# Side-chain replacements in an antibody Fv against a lipocalin-like protein

The target was a lipocalin-like domain-containing protein from Colwelliaceae.

Target sequence: MFHREQLIGNWHRSEHLENENFSEYAQLFADGTFMFTFYTYNLDGSLIEEISELGDWGLVGDIHFTITKEAVENQQVYAADMEDEDNYQAYKIIKIDANEFSYQHLLSGESFTLSKVLPSANQN

Starting Fv (heavy chain H: and light chain L:, each numbered sequentially): VH: EVQLVQSGAEVKKPGESLKISCKGSGYLFNYFWIGWVRQMPGKGLEWMGDIFPLESEIYYSEKFKVQVTISADKSISTAYLQWSSLKASDTAMYYCARIISPMLGQYDYWGQGTLVTVSS VL: DIVMTQTPLSLSVTPGQPASISCRSSQSLLNELGRNYLHWYLQKPGQSPQLLIYEVLNRFEGVPDRFSGSGSGTDFTLKISRVEAEDVGVYYCMQALQLPYTFGQGTKVEIK

Here is the predicted structure of the unmutated complex.
């Protein structure tokens, strides 16, 4: 059985693609909101894009769900289209412990593993 | 437009208390770290501490930890830097700044600064 | 604490000529994911600092392409390919790998 408190915190994953590198920094807050920040890099390390998504998250049994309500790009806030089904996502938790959060996206079947991290401001 | 607006210059005497402010606008204030940076006259920049307003999570430089209190009021999008008893050595310019990227820790927008002068 | 050392501390440049500022950290700023937590700021006379380059290579919005950054680990460089009058001020490097965040001493750039 999974508990909500296990998901609260900061999580990170990265992925090496053919022509670019990708990372996701996922923040799940105690108040039930989230902020996910996605970074896309050229192979030489220069940044292509940084986009944040904000919204609500929850846990029902082994299902973690998110509702994206806003995006942040170039320091500007944009409202999400709440009729766009892509803003509603659900994941089946495979594993969660103090260091690892693994889940499978229900619609695509794709699985991801994130590592627990500290915020940059408290890395000591 | 993202802005950080700080309270005005202060002239104080040793032993007095002081609370200066940094009001954020044009963005989701509660979801971004705000830091405080000191610049003594003619000197470089010193990190004092950061606050995450949503959860009131605070990290202090050990140098400043017992000298200042960092706080925020998320209902009015304002961060604060506070002294209970000022010293002449606290004379400096104080900046607030926002961390835009939670992973990278860069300060993208800075307040205009608050000059604090402490003299007898 | 990570000590950040800039050289030179002062630089006088003929307009249109290049400038180069070195920043060295007392320990590597490279994390396990291959990223260097090194940022550059400019403080123009009478102004607040402003972000120029973050994560070594990335120019902040509105920063001219005559500014570029390079380096990894402990040695980093900020270059201005063609110094203009508006580039005068004090340049600071900053590490954000670990607390306390620390800045270099600053490099004052002037037009001669």
């Amino acid at each position: 059985m999974f508990h909500r408190e296990q998901l609260i915190g900061n999580w990170h994953r990265s992925e090496h693609l053919e022509n670019e590198n990708f990372s996701e920094y996922a923040q799940l807050f105690a108040d039930g909101t989230f902020m996910f920040t996605f970074y896309t890099y050229n192979l030489d390390g220069s940044l292509i894009e940084e986009i944040s998504e904000l919204g609500d998250w929850g846990l029902v049994g082994d299902i973690h769900f998110t509702i994206t309500k806003e995006a942040v790009e170039n320091q500007q806030v944009y409202a999400a289209d709440m009729e766009d089904e892509d803003n509603y996502q659900a994941y089946k938790i495979i594993k969660i412990d103090a260091n690892e959060f693994s889940y499978q996206h229900l619609l695509s079947g794709e699985s991801f593993t994130l590592s627990k991290v500290l915020p940059s401001a408290n890395q000591n | 437009e993202v802005q950080l607006v700080q309270s005005g210059a202060e002239v104080k005497k040793p032993g007095e208390s002081l609370k200066i402010s940094c009001k954020g606008s044009g963005y989701l204030f509660n979801y971004f770290w705000i830091g405080w940076v000191r610049q003594m006259p003619g000197k470089g920049l010193e990190w004092m501490g950061d606050i995450f307003p949503l959860e009131s999570e605070i990290y202090y430089s050990e140098k400043f930890k017992v000298q200042v209190t960092i706080s925020a009021d998320k209902s009015i999008s304002t961060a604060y830097l506070q002294w209970s008893s000022l010293k002449a050595s606290d004379t400096a310019m104080y900046y607030c700044a926002r961390i835009i990227s939670p992973m990278l820790g860069q300060y993208d927008y800075w307040g205009q600064g608050t000059l604090v002068t402490v003299s007898s | 604490d990570i000590v950040m050392t800039q050289t030179p501390l002062s630089l006088s440049v003929t307009p249109g000529q290049p400038a180069s500022i070195s920043c060295r950290s007392s320990q590597s700023l490279l994390n396990e994911l291959g990223r260097n937590y090194l940022h550059w700021y400019l403080q123009k006379p009478g102004q607040s600092p402003q972000l120029l380059i973050y994560e070594v290579l990335n120019r902040f919005e509105g920063v001219p392409d005559r500014f570029s950054g390079s380096g990894s680990g402990t040695d980093f460089t900020l270059k201005i390919s063609r110094v203009e009058a508006e580039d005068v001020g004090v340049y600071y490097c900053m590490q954000a790998l670990q607390l306390p965040y620390t800045f270099g001493q600053g490099t004052k750039v002037e037009i001669k």

All structures and binding outcomes were computational predictions, and none was measured.

## Candidate 1

H:p.Pro102Val was predicted to weaken binding greatly. In CDR-H3, the proline had rested against target Tyr25 and Gln27 while its backbone hydrogen-bonded to target Ser120. The valine variant could not be placed reliably, perhaps because the loop needed proline's conformational restraint.

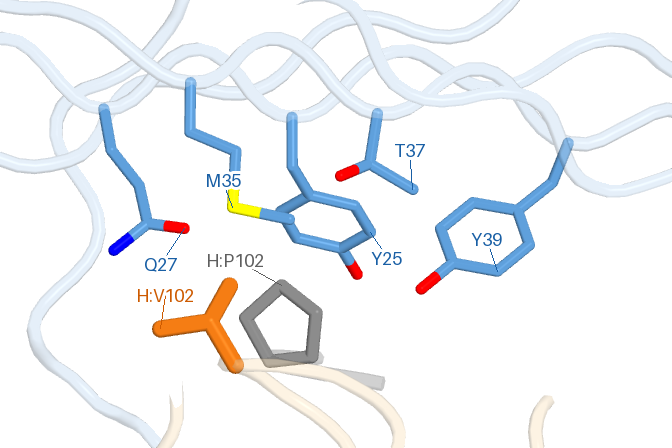
H:p.Pro102Val beside target Tyr25 and Gln27, with the old side chain gray, the new one orange and target residues blue. Throughout, dashed lines are the polar contacts of just the one model drawn; the description keeps to bonds found in a majority of the models.

## Candidate 2

H:p.Phe52His + H:p.Ser101Gly sharply weakened predicted binding. H:Phe52 in CDR-H2 had contacted target Phe29, and H:Ser101 in CDR-H3 had hydrogen-bonded to target Tyr39 and Glu50. No dependable complex emerged, and either the more polar ring or the missing hydroxyl could have been responsible.

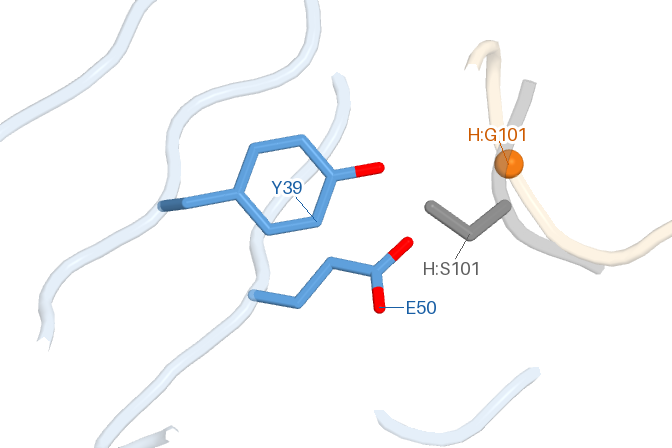
H:p.Ser101Gly with target Tyr39 and Glu50.

## Candidate 3

With H:p.Leu54Val + H:p.Ser101Thr, binding was predicted to be far weaker. H:Leu54 in CDR-H2 had also leaned on target Phe29. Valine shortened its reach, while threonine kept the hydroxyl of H:Ser101 but added a potentially crowding methyl group. The model was too uncertain to support either explanation directly.

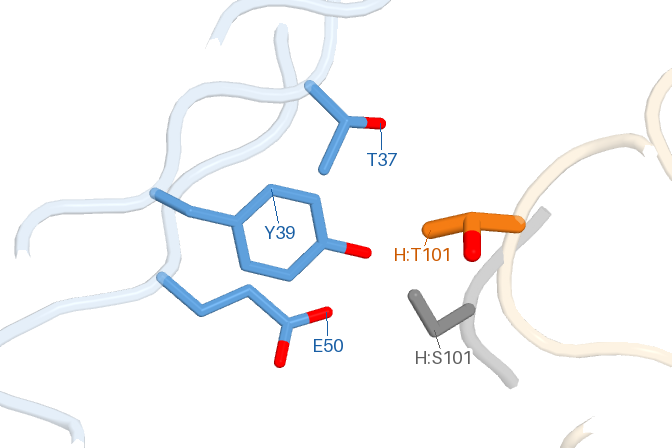
H:p.Ser101Thr near target Thr37, Tyr39 and Glu50.

## Candidate 4

A large loss of binding was predicted for H:p.Met103Ile. This flexible CDR-H3 methionine had lain against target Tyr25 and Tyr39. Isoleucine gave no trustworthy arrangement, suggesting that a shorter, branched side chain fitted these rings poorly.

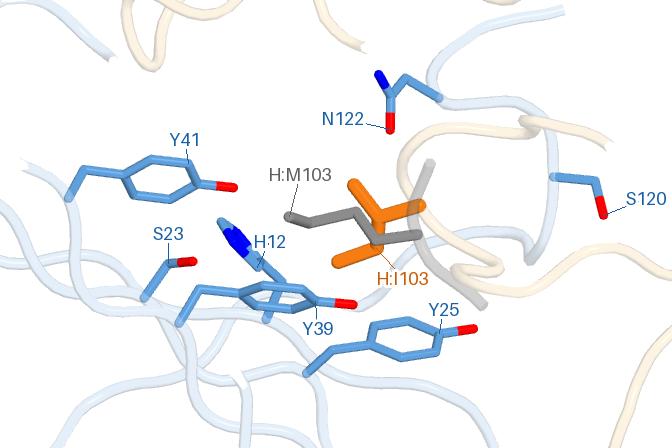
H:p.Met103Ile among target Ser23, Tyr25, Tyr39 and Tyr41.

## Candidate 5

H:p.Phe32Leu + H:p.Arg98His + L:p.Arg35Ile + L:p.Pro100Asn left predicted binding essentially unchanged, so the starting design remained the incumbent. H:Leu32 lost the phenylalanine's contact with target Met35. In CDR-L1, L:Ile35 gave up a hydrogen bond to target Tyr41 but still lay against that ring and reached Gly45. Neither H:His98 nor L:Asn100 engaged the target steadily. New contacts elsewhere, including H:Tyr59 with target Pro119, may have offset the losses.

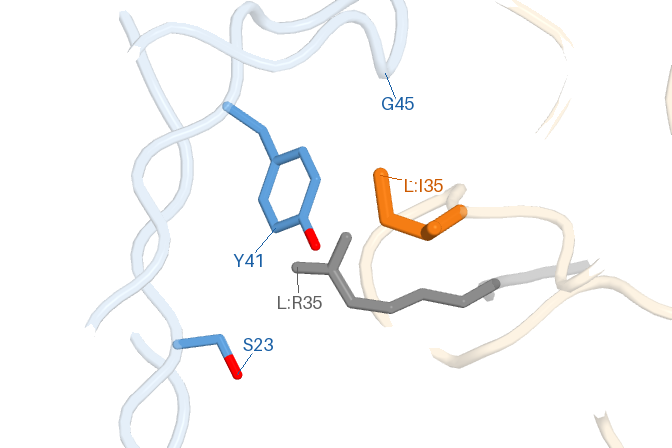
L:p.Arg35Ile beside target Tyr41 and Gly45.

## Candidate 6

L:p.Leu57Phe was predicted to weaken binding severely. The CDR-L2 leucine had sat against Gly45 in a target loop. A rigid ring may have been too bulky so close to the backbone, although no reliable structure was obtained.

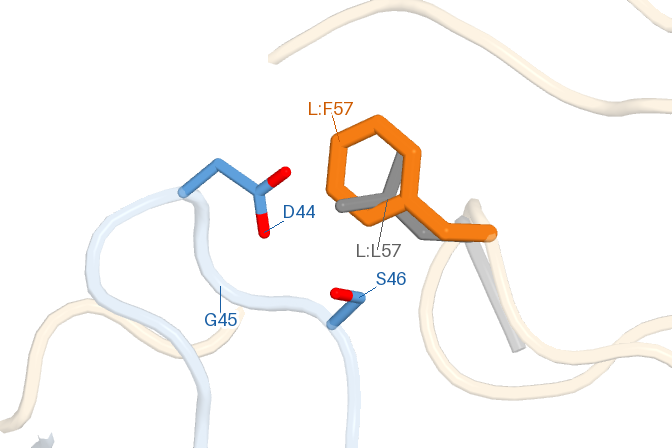
L:p.Leu57Phe facing target Asp44, Gly45 and Ser46.

## Candidate 7

Predicted binding fell steeply with H:p.Tyr59Leu + H:p.Pro102Met, and the binder's position became uncertain. H:Tyr59 in CDR-H2 had contacted target Asn122. The result again suited a need for H:Pro102, but the tyrosine's loss could also have contributed.

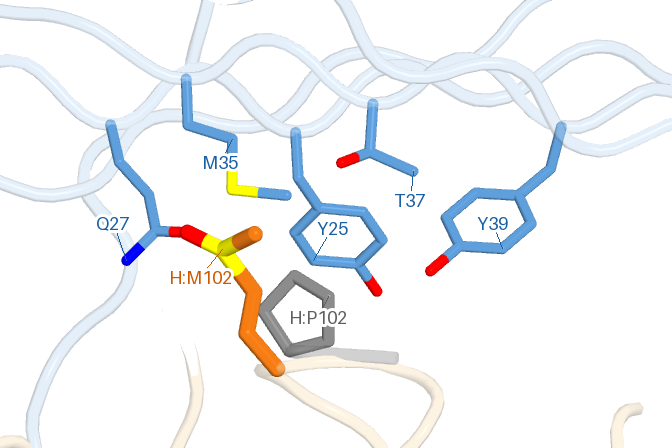
H:p.Pro102Met near target Tyr25, Gln27 and Thr37.

## Candidate 8

H:p.Leu28Ala + H:p.Glu55Asp + H:p.Met103Leu + L:p.Leu97Ala was predicted to weaken binding greatly. H:Leu28 had touched target Leu54 and Val77, H:Glu55 had hydrogen-bonded to the backbone of target Ala30, and L:Leu97 had grazed target Gln123. Every replacement shortened a side chain, including that of H:Met103 beside the target's tyrosines. No credible complex resulted, and no single cause could be assigned.

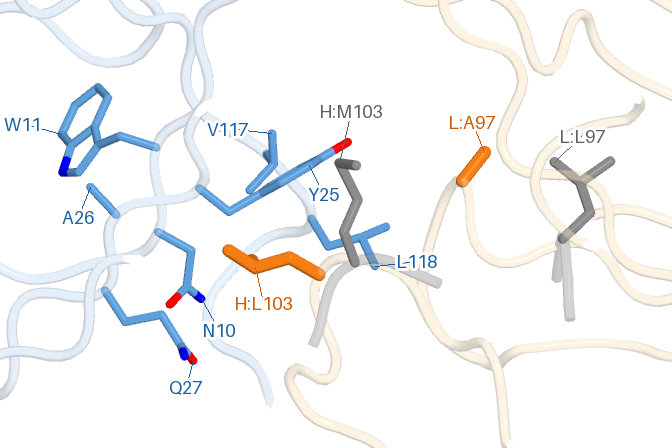
H:p.Met103Leu + L:p.Leu97Ala with target Tyr25, Gln27, Val117 and Leu118.

## Candidate 9

L:p.Leu33Phe was predicted to strengthen binding greatly and became the incumbent. Both residues at this CDR-L1 position contacted target His12, but the flat aromatic ring plausibly suited the imidazole better. CDR-H3 also gained contacts, H:Pro102 with target Thr37 and H:Met103 with target Ser23, while H:Tyr59 reached target Pro119.

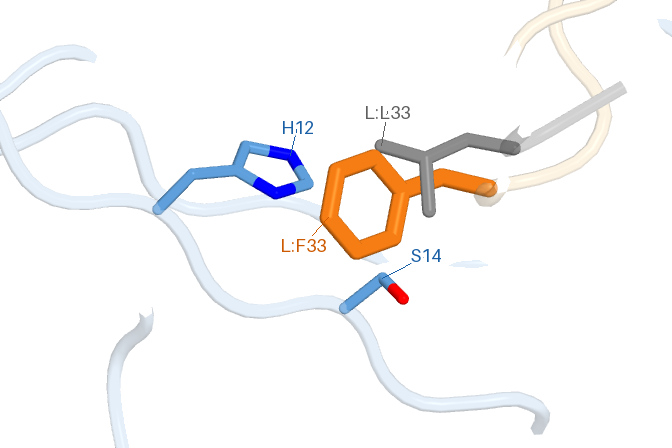
L:p.Leu33Phe beside target His12 and Ser14.

## Candidate 10

Against the new incumbent, H:p.Tyr31Trp + L:p.Leu97Met gave far weaker predicted binding and no dependable placement. H:Tyr31 in CDR-H1 had nestled against target Phe29 and Leu54 and hydrogen-bonded to Thr33. Tryptophan's bulk and lack of a hydroxyl offered a plausible cause, though the accompanying CDR-L3 replacement could not be excluded.

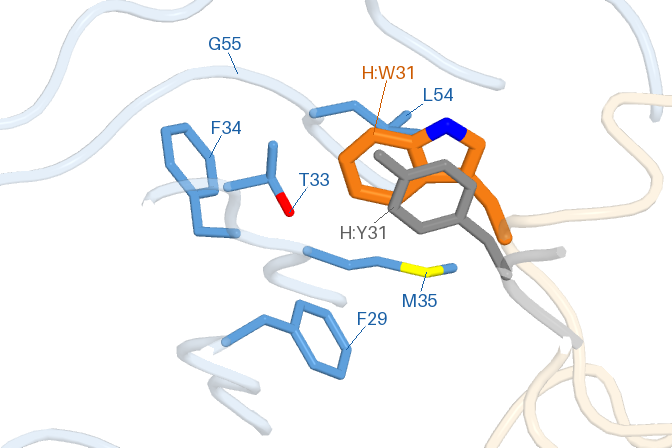
H:p.Tyr31Trp among target Phe29, Thr33 and Leu54.

## Candidate 11

L:p.Phe33Leu + L:p.Arg35Ser + L:p.Leu57Ser + L:p.Asn58His was predicted to weaken binding markedly. The binder shifted, leaving L:Leu33 against target Thr113, Leu114 and Ser115 instead of His12. The small serines only skimmed the surface, and L:His58 met target Tyr41. Hydrogen bonds from L:Arg35 and L:Asn58 to the target backbone at Gly45 and Leu47 disappeared, possibly releasing an anchor.

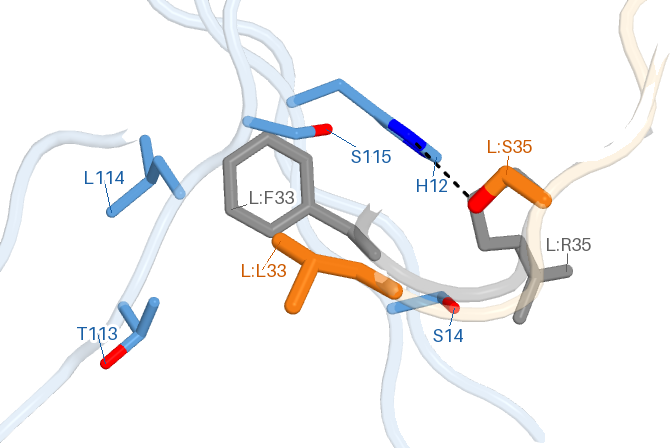
L:p.Phe33Leu + L:p.Arg35Ser near target His12, Ser14 and Leu114, with the old binder superimposed on the new pose.

## Candidate 12

Stronger binding was predicted for L:p.Tyr37Ser + L:p.Leu97Ala, and both replacements were carried forward. L:Tyr37 had contacted target Gln123 and L:Leu97 had brushed Gln123 and Asn124, whereas neither smaller residue kept a steady contact. L:Phe33 gained target Tyr25 and Val117, and H:Met103 gained Tyr41, although H:Ser101 lost its bond to Glu50. Less bulk beside the target's C-terminus may have let the neighbouring loops settle differently.

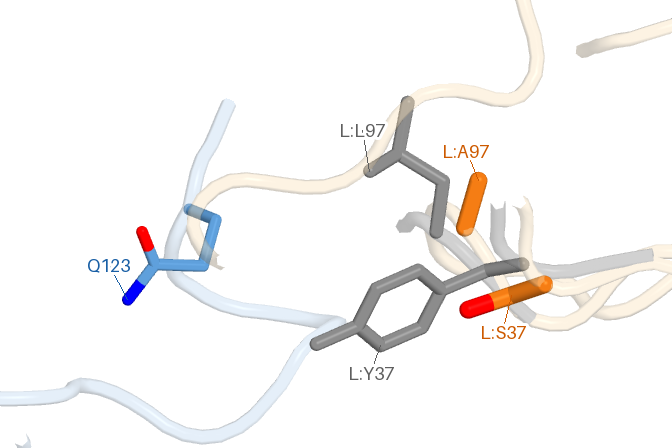
L:p.Tyr37Ser + L:p.Leu97Ala beside target Gln123.

## Candidate 13

H:p.Phe52Trp drastically weakened predicted binding. The phenylalanine had met target Phe29, and the larger indole yielded no reliable complex. Together with the histidine in candidate 2, this suggested a preference for a compact, nonpolar ring.

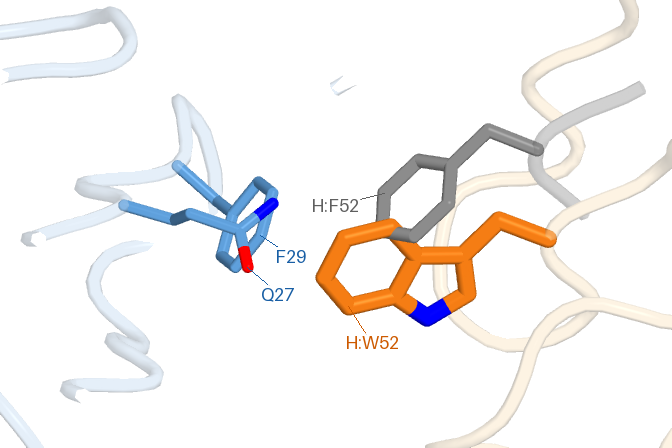
H:p.Phe52Trp near target Gln27 and Phe29.

## Candidate 14

L:p.Leu29Val + L:p.Glu32Gln was predicted to strengthen binding and displaced the incumbent. In CDR-L1, neither L:Leu29 nor L:Val29 engaged the target steadily. L:Glu32 had only grazed it, but neutral L:Gln32 rested on target Val117 and hydrogen-bonded to the backbone of Leu118. The amide's ability to donate a hydrogen bond may have helped, though it was not tested alone. H:Ser101 also recovered its bond to target Glu50.

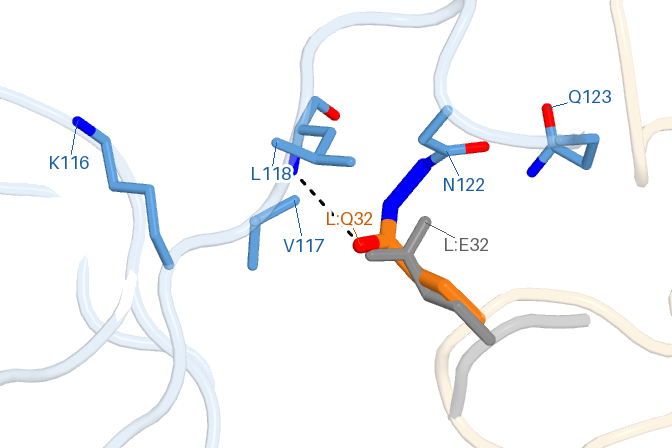
L:p.Glu32Gln with target Val117 and Leu118.

## Candidate 15

For H:p.Ser101Met + L:p.Asn58Tyr, the prediction was much weaker binding. The binder moved, setting H:Met101 against target Tyr25 and Gln27, and L:Tyr58 against target Tyr41 and Gly45. This packing apparently could not compensate for the lost hydrogen bonds to target Tyr39, Glu50 and the Leu47 backbone.

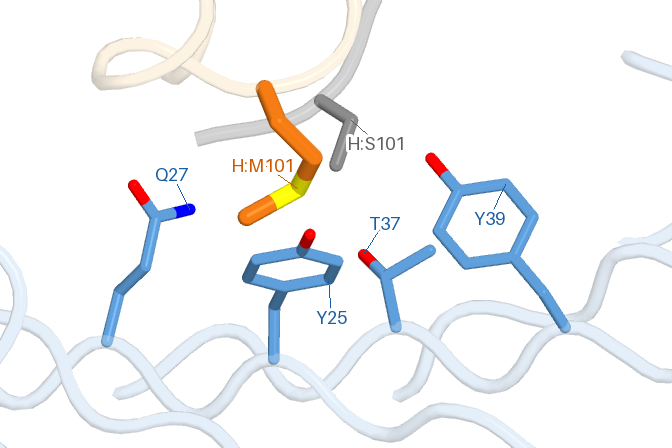
H:p.Ser101Met near target Tyr25, Gln27 and Tyr39, with the old binder superimposed on the new pose.

## Candidate 16

H:p.Arg98Gln + H:p.Ile100Gly + L:p.Gln32Glu + L:p.Ala97Val strengthened predicted binding and was retained. In CDR-H3, H:Gln98 preserved the arginine's hydrogen bond to target Gln75, while H:Gly100 exchanged side-chain packing for a backbone hydrogen bond to that residue, perhaps aided by glycine's flexibility. H:Tyr27 also reached target Gln75, and H:Trp33 gained Pro119 and Ala121. The restored L:Glu32 lost the bond to target Leu118, and L:Val97 only brushed Gln123 and Asn124. The individual contributions remained unresolved.

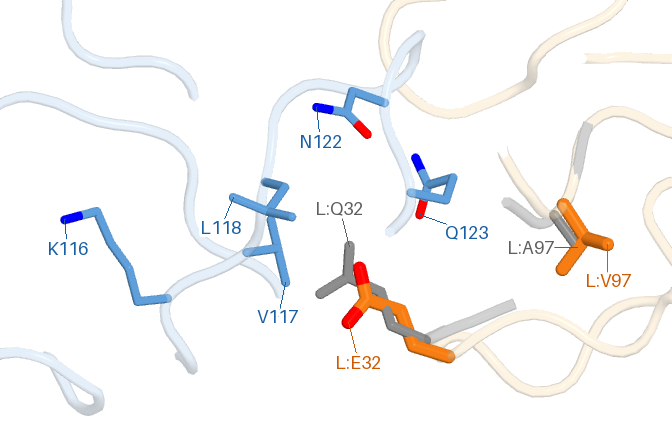
L:p.Gln32Glu + L:p.Ala97Val near target Val117, Leu118 and Gln123.

## The resulting design and the target's preferences

Candidate 16 was the best overall, with far stronger predicted binding than the start. Its net replacements were H:p.Arg98Gln + H:p.Ile100Gly + L:p.Leu29Val + L:p.Leu33Phe + L:p.Tyr37Ser + L:p.Leu97Val.

Final Fv: VH: EVQLVQSGAEVKKPGESLKISCKGSGYLFNYFWIGWVRQMPGKGLEWMGDIFPLESEIYYSEKFKVQVTISADKSISTAYLQWSSLKASDTAMYYCAQIGSPMLGQYDYWGQGTLVTVSS VL: DIVMTQTPLSLSVTPGQPASISCRSSQSVLNEFGRNSLHWYLQKPGQSPQLLIYEVLNRFEGVPDRFSGSGSGTDFTLKISRVEAEDVGVYYCMQAVQLPYTFGQGTKVEIK

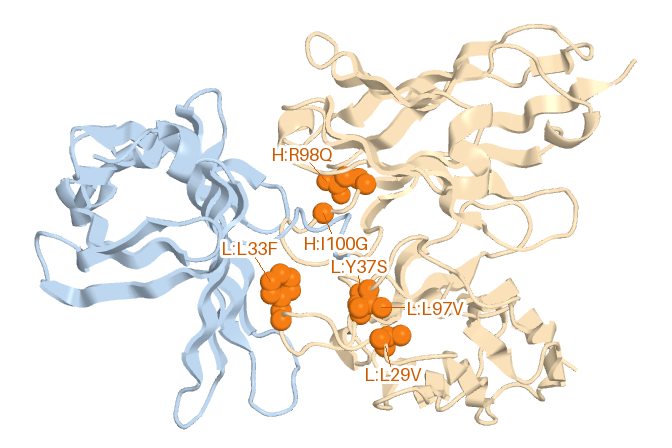
The final complex, with the target pale blue, the binder pale orange and side chains differing from the start as orange spheres.

The predictions favored a CDR-H3 with a small hydroxyl at H:Ser101 for target Tyr39 and Glu50, followed by rigid H:Pro102 and unbranched H:Met103 against the target's tyrosine-rich strands. Around target Phe29, they favored keeping aromatic H:Tyr31 and H:Phe52 and aliphatic H:Leu54. In the light chain, aromatic L:Phe33 at target His12 gave the only gain traceable to one replacement, while L:Leu57 and the amide of L:Asn58 met the target loop from Gly45 to Leu47.

Smaller side chains near target Gln123 and hydrogen bonding to target Gln75 were favored only within combinations. The clearest changes to avoid were valine for H:Pro102, isoleucine for H:Met103, and bulkier aromatic residues in place of H:Phe52 or L:Leu57.